User: The target is a flavoprotein domain-containing protein from Streptomyces, possibly just one domain of it.

Target sequence: MTPQVLYLIACAAGPTQRDVLPKAEAMLVAPLSCTSLNKWANGIADTLAIGLVSEGVNMGVPVLAMPYFNQAQGRQPAVPRSVADLRAQNVKYLDGPAGYELHPPKQGAPAAFPWERALRALEEVVSG

My starting binder is a 63-residue minibinder: GFEVRLYDPEYGRFVRLSFEESLRAQARVLRRLADDDADGDARLVMSFPSLEALREFRRRLRR

The two are predicted to dock like this:
């Protein structure tokens, strides 16, 4: 049996479009890898998820992104450009002490990813 | 009552998940990042249909 899937943003053009579009009142993109950050910022929507998030941003849906990658990856020149591009689109990109502070290479702790901090920040954007 | 929709890159679609299923999906994505191989195309997209759904997810997460 094929899994039943509700595509909120993908259903935007269907019969329930008014009831679901944009029924997403908030989106969290986390953890966001360095590769995905750069693809997203450069308009490489090679997955349905990036296309749907980009459409949500253009329709004014609050979107928060929280990175997870190391400091050496963060020094890559494309990263600051990509972050600036997302912020210019009103994406809340939350790094540093208030979000995810990039870890030194080989010192990541994925189990300690700050999900509550990300969700709290997203709620503040929506409420705010 | 609340809904969380999660993009599952293995299936290329959003799926509706229970709270417990959402936590397992979060752990799965993070395990793929565990070897500090961030060149992978890893991300999780969570779509909340309402502020109330987000607040409820957050309340349960803090437990």
């Amino acid at each position: 049996m094929t899994p039943q899937v509700l595509y909120l943003i993908a259903c935007a053009a269907g019969p329930t479009q008014r009831d679901v579009l944009p029924k997403a009142e908030a989106m969290l993109v986390a953890p966001l890898s360095c590769t995905s950050l750069n693809k997203w910022a450069n308009g490489i929507a090679d997955t349905l998820a990036i296309g749907l998030v980009s459409e949500g941003v253009n329709m004014g849906v609050p979107v928060l992104a929280m990175p997870y990658f190391n400091q050496a990856q963060g020094r890559q020149p494309a990263v600051p450009r990509s972050v600036a591009d997302l912020r210019a689109q009103n994406v809340k990109y939350l790094d540093g002490p208030a979000g995810y502070e990039l870890h030194p290479p080989k010192q990541g702790a994925p189990a300690a990813f700050p999900w509550e901090r990300a969700l709290r920040a997203l709620e503040e954007v929506v409420s705010g | 009552g609340f809904e969380v929709r999660l993009y599952d890159p293995e299936y290329g679609r959003f799926v509706r998940l229970s709270f417990e299923e959402s936590l397992r999906a979060q752990a799965r994505v993070l395990r793929r990042l565990a070897d500090d191989d961030a060149d992978g195309d890893a991300r999780l997209v969570m779509s909340f249909p309402s502020l109330e759904a987000l607040r409820e997810f957050r309340r349960r997460l803090r437990r």

Where does it sit?

Reply: It pairs a strand with the target's strand around Leu28 and lays two helices across target Pro31, Trp115 and Leu119. All structures and binding effects here are computed, not measured. Each mutant is compared with the parent, the best binder so far.

User: Assess whether leucine in place of Arg13, glutamate in place of Asp35 and leucine in place of Arg55 damage binding.

Reply: They do; predicted binding suffers, and no reliable pose emerges. Leucine cannot keep Arg55's salt bridge to target Glu123, a possible cause, though the substitutions are not separated.

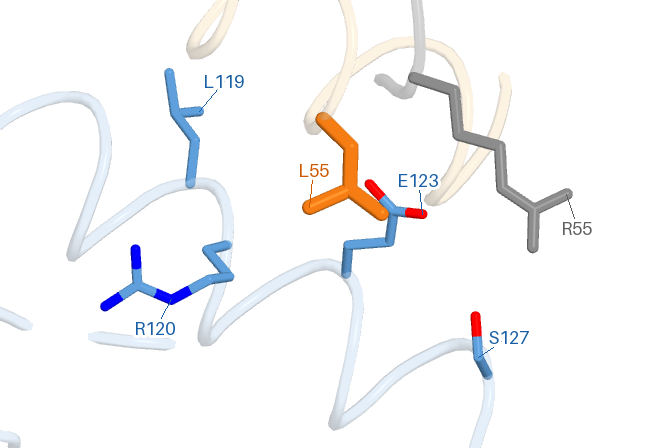
Leucine in place of Arg55, overlaid on the parent's pose near target Glu123, with old side chains gray, new ones orange and target residues blue. Only one of the repeated predictions is pictured each time, with dashes for its possible hydrogen bonds; only those that persist from model to model count as bonds in the text.

User: Should I expect phenylalanine in place of Leu44 and isoleucine in place of Met46 to boost binding?

Reply: Yes, a large boost is predicted, making this the parent. Leu44 lay against target Trp115; in a shifted pose, Phe44 meets target Leu8, Ala10 and Pro31, a nonpolar patch suited to a ring. Ile46 keeps target Leu28 and adds Leu6 and Leu8, while the binder's Glu3 pairs backbones with target Gln4.

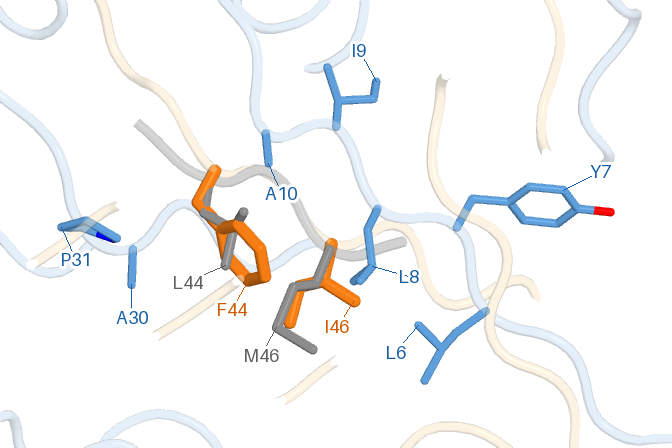
Phenylalanine and isoleucine in place of Leu44 and Met46, near target Leu6, Leu8, Ala10 and Pro31.

User: Could glycine in place of Ala42 weaken the interaction?

Reply: Yes, it likely weakens it. Ala42's backbone hydrogen bonds to target Ser33 and Ser36 disappear, as does the pairing with target Gln4. Glycine may leave this loop too flexible.

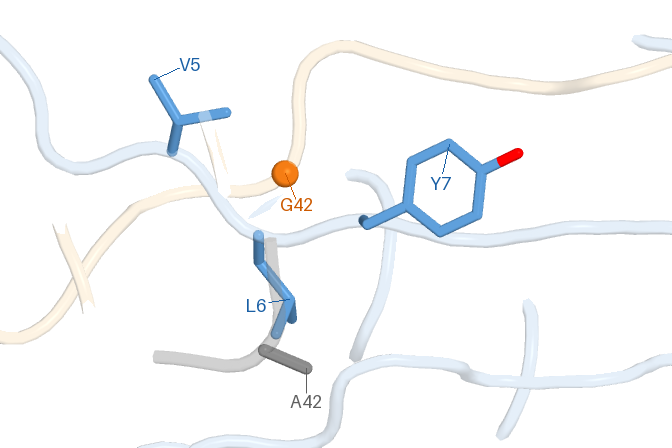
Glycine in place of Ala42, with the parent overlaid on the new pose and target Val5, Leu6 and Tyr7 drawn.

User: If arginine were put in place of Gln26, would binding suffer?

Reply: Yes, predicted binding suffers badly. Arginine keeps glutamine's contact with target Trp115 and adds Leu8, but the pose shifts and the binder's first residues release target Gln4, Val5 and Leu6. The local contacts don't explain why.

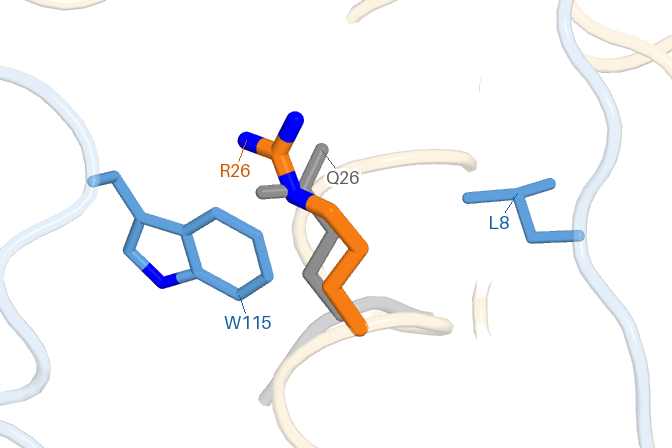
Arginine in place of Gln26, near target Leu8 and Trp115.

User: What would you expect leucine in place of Phe14 to do to binding?

Reply: Probably weaken it greatly. The ring covers target Tyr7, Ile9 and Leu21, whereas leucine reaches only Leu21, and the pose moves. This patch seems to need the broader side chain.

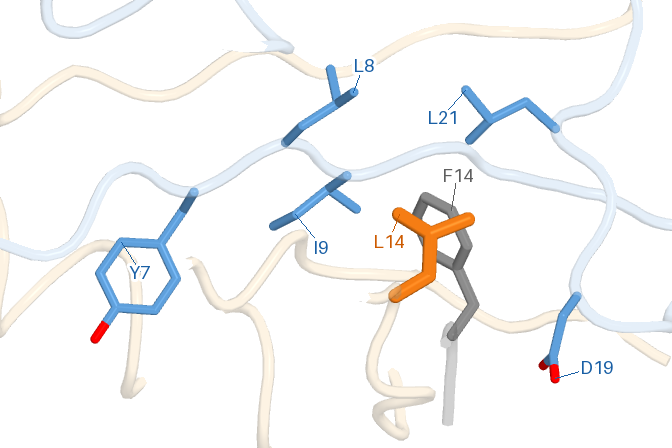
Leucine in place of Phe14, near target Tyr7, Ile9 and Leu21.

User: Assess whether lysine in place of Arg58 damages binding.

Reply: It doesn't; predicted binding is stable, and the parent stays. Arginine forms salt bridges with target Glu116 and Glu123; lysine keeps the latter and still lies against Leu119. It also avoids the like charge of target Arg120, perhaps offsetting the loss.

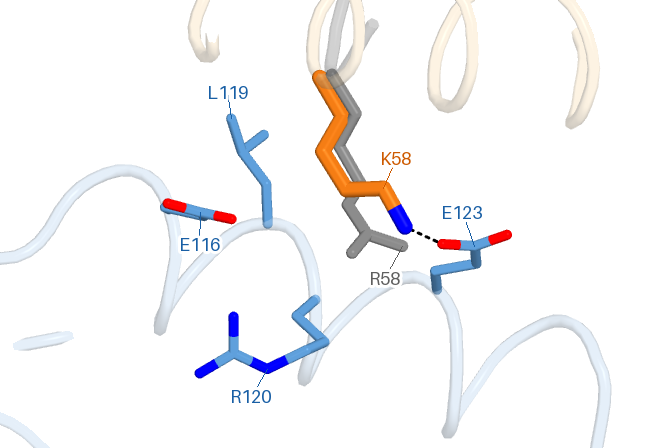
Lysine in place of Arg58, near target Glu116, Leu119, Arg120 and Glu123.

User: Should I expect phenylalanines in place of Leu30 and Glu52 to boost binding?

Reply: No, expect no change, so neither is kept. Phe30 retains leucine's contacts with target Pro31, Tyr68, Pro110 and Phe113 but loses Trp115. Phe52 only grazes target Gln4, which glutamate rested against.

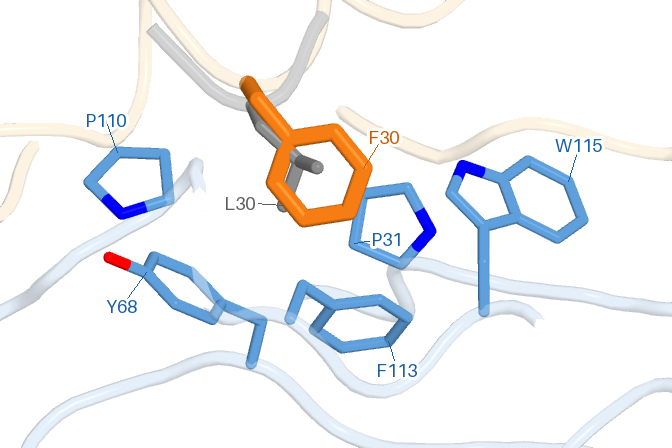
Phenylalanine in place of Leu30, near target Pro31, Tyr68, Phe113 and Trp115.

User: Could methionine in place of Ile46 weaken the interaction?

Reply: Unlikely; it should strengthen it, and this becomes the parent. Methionine keeps target Leu6, Leu8 and Leu28 and, being longer, also reaches Trp115. Since this restores the original residue, Phe44 accounts for the earlier predicted gain.

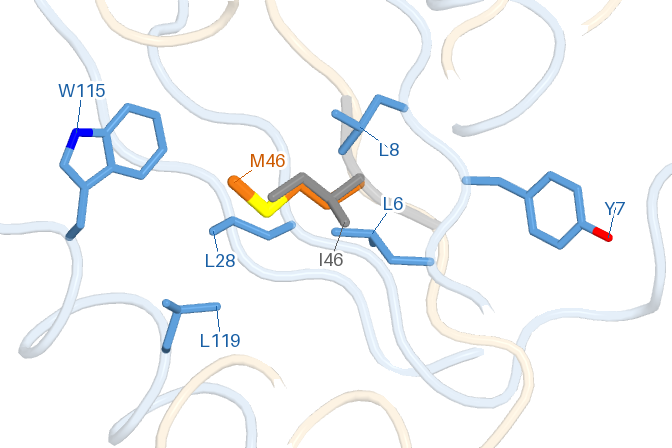
Methionine in place of Ile46, near target Leu6, Leu8, Leu28 and Trp115.

User: With glutamine in place of Gly40, would binding suffer?

Reply: No, it is predicted to hold steady, leaving the parent unchanged. Both residues hydrogen-bond to target Ser33 through the backbone, so the side chain seems to matter little.

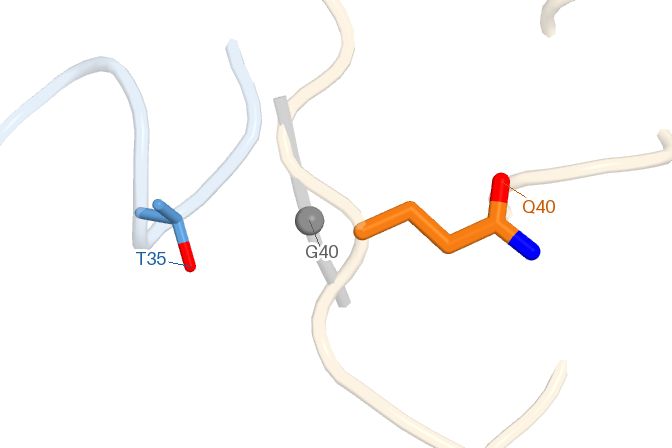
Glutamine in place of Gly40, near target Thr35.

User: What would arginine in place of Leu33, leucine in place of Phe48 and valine in place of Pro49 do?

Reply: Probably weaken binding sharply. The pose shifts: position 33 leaves target Pro31, position 49 moves from target Val5 to Ile9, and Leu48 abandons the ring's seat among target Leu6, Ala26, Leu119 and Leu122. Losing that nonpolar anchor may matter, but no substitution is isolated.

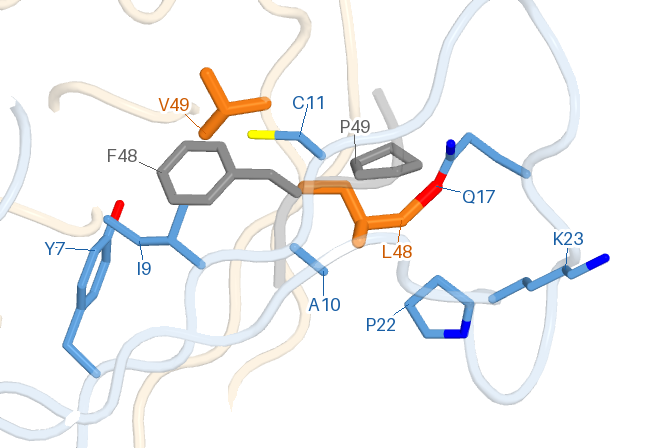
Leucine and valine in place of Phe48 and Pro49, near target Ile9, Ala10 and Pro22.

User: Assess whether valine in place of Leu17, lysine in place of Asp37 and proline in place of Arg58 damage binding.

Reply: They do; predicted binding suffers severely, with no dependable pose. Asp37 hydrogen-bonded to target Asn70, and Arg58 bridged target Glu116 and Glu123. Reversing one charge and putting proline in a helix could each hurt.

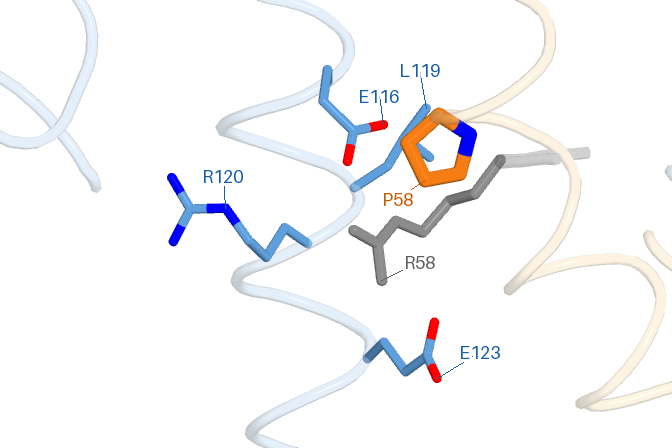
Proline in place of Arg58, overlaid on the parent's pose near target Glu116 and Glu123.

User: Should I expect leucine in place of Asp36, asparagine in place of Asp41 and phenylalanine in place of Leu51 to boost binding?

Reply: No, expect a steep decline, again without a trustworthy pose. Asp36 hardly touched the target, but Asp41 paired with target Lys39 and Leu51 rested on target Val126. Lost charge or added bulk might be responsible.

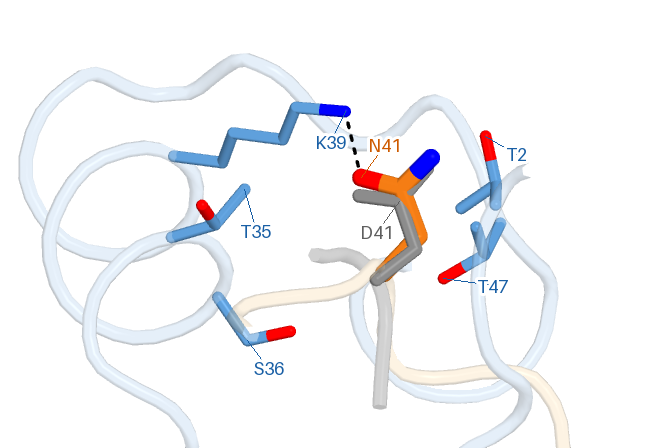
Asparagine in place of Asp41, near target Ser36, Lys39 and Thr47.

User: Could phenylalanine in place of Leu51 and tryptophan in place of Arg58 weaken the interaction?

Reply: Yes, they likely weaken it greatly. Phe51 trades target Glu25 and Val126 for Leu119, Leu122 and Glu123. Trp58 meets target Trp115 but forfeits both salt bridges. The pose shifts, suggesting the two rings together fit poorly.

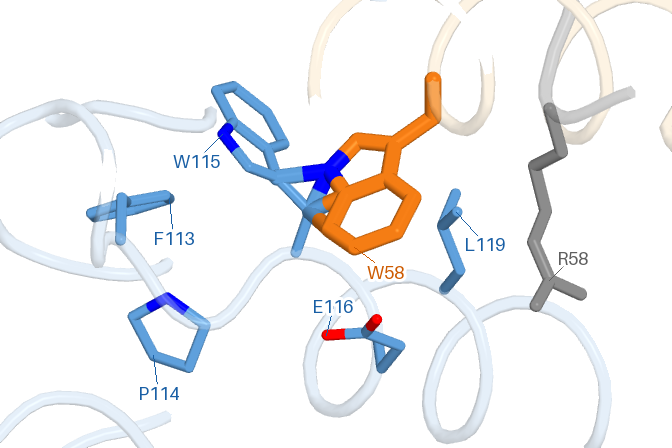
Tryptophan in place of Arg58, with the parent overlaid on the new pose near target Trp115, Glu116 and Leu119.

User: With asparagine in place of Asp41 and glutamine in place of Ser50, would binding suffer?

Reply: Yes, it is predicted to suffer. The salt bridge to target Lys39 becomes a hydrogen bond, and position 50 loses its hydrogen bond to target Gln4. Either could contribute.

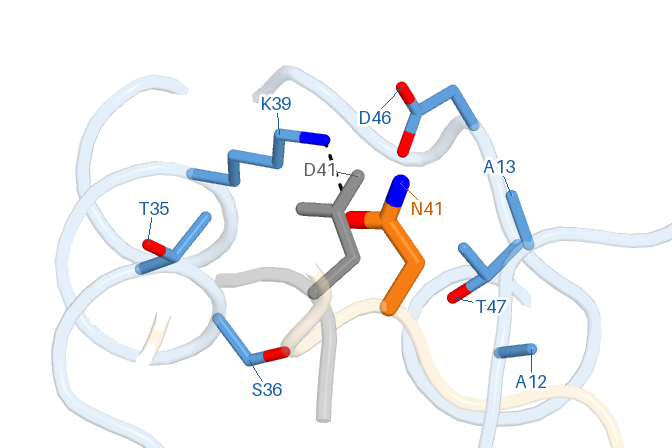
Asparagine in place of Asp41, near target Lys39, Asp46 and Thr47.

User: What would you expect from aspartate in place of Glu3?

Reply: Probably much weaker binding. Glu3 pairs backbones with target Gln4 and Leu6, whereas Asp3 merely brushes target Cys11 and Ala12. Aspartate is a poor strand former, which may undo the pairing.

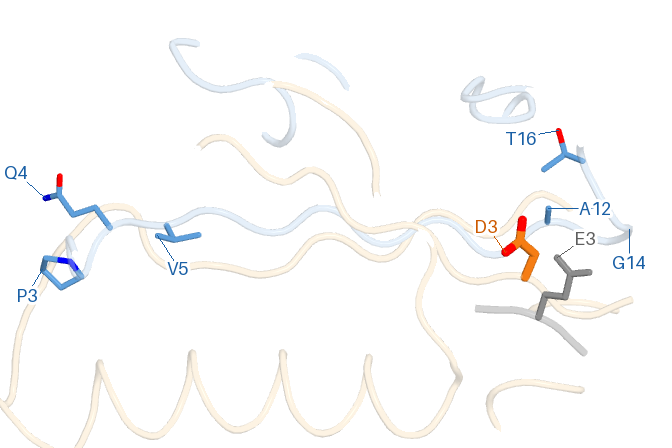
Aspartate in place of Glu3, with target Gln4, Val5 and Ala12.

User: Assess whether alanine in place of Arg43 damages binding.

Reply: It doesn't; predicted binding improves, giving a new parent. Arginine touched target Cys11, Ser36, Thr47 and Ile50; alanine only skims this largely nonpolar hollow. Removing a bulky charge may let neighbors settle, as the binder's Val45 now meets target Ile9.

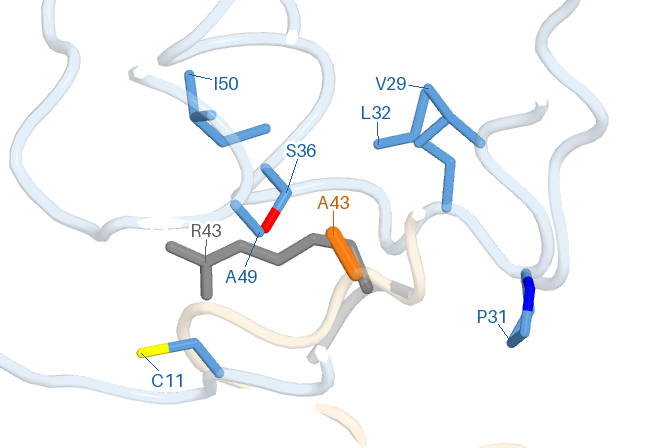
Alanine in place of Arg43, near target Cys11, Val29, Ser36 and Ile50.

User: Should I expect isoleucine in place of Val4, arginine in place of Gln26 and glutamine in place of Ala27 to boost binding?

Reply: Yes, a boost is likely, and all three carry forward. Position 4 stays on target Leu6 and Leu8, position 26 stays on target Trp115, and Gln27 adds a hydrogen bond to target Pro110's backbone. None earns sole credit, but Arg26's earlier cost apparently depends on context.

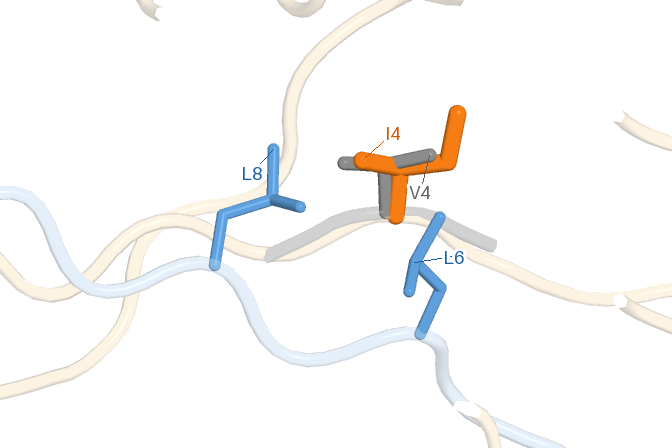
Isoleucine in place of Val4, near target Leu6 and Leu8.

User: Could lysine in place of Glu3 and phenylalanine in place of Val29 weaken the interaction?

Reply: Unlikely; it should stay similar, so the parent stands. Lys3 preserves the pairing with target Gln4 and Leu6, suggesting strand preference matters more than charge. Phe29 keeps target Pro31 and adds Ala10 without evident benefit.

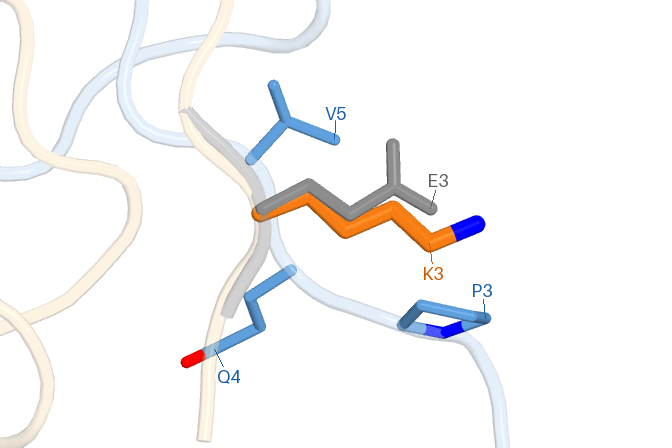
Lysine in place of Glu3, near target Pro3, Gln4 and Val5.

User: Which design is best, and what does this target want?

Reply: The best carries Ile4, Arg26, Gln27, Ala43 and Phe44, and is predicted to bind far better than the start: GFEIRLYDPEYGRFVRLSFEESLRARQRVLRRLADDDADGDAAFVMSFPSLEALREFRRRLRR

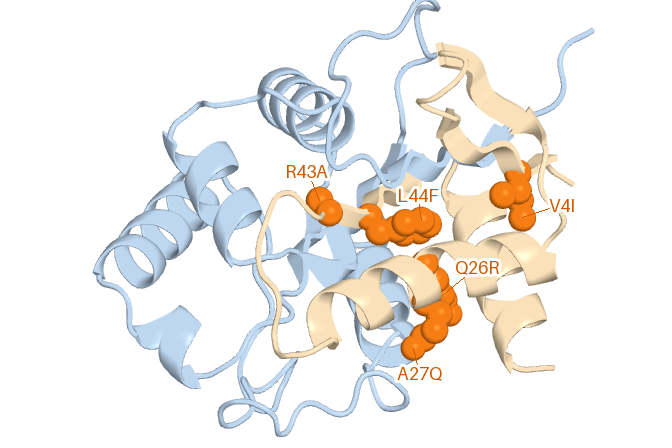
The final complex, with the target pale blue, the binder pale orange and side chains differing from the start as orange spheres.

The predictions favor binder strands that pair with target Gln4 to Ile9 and Glu25 to Pro31. Nonpolar side chains carry the core: Phe44 against target Leu8 and Ala10, Met46 against target Leu6 and Leu28, Phe14 over target Tyr7 and Ile9, and probably Phe48 against target Leu119 and Leu122. They also favor a small residue at binder position 43, a positive one at 58 facing target Glu123 and, less certainly, Asp41 facing target Lys39.

They disfavor aspartate at binder position 3, glycine at 42 and leucine at 14. Phenylalanine at 51 and proline or tryptophan at 58 also look risky, though each appears only alongside other substitutions.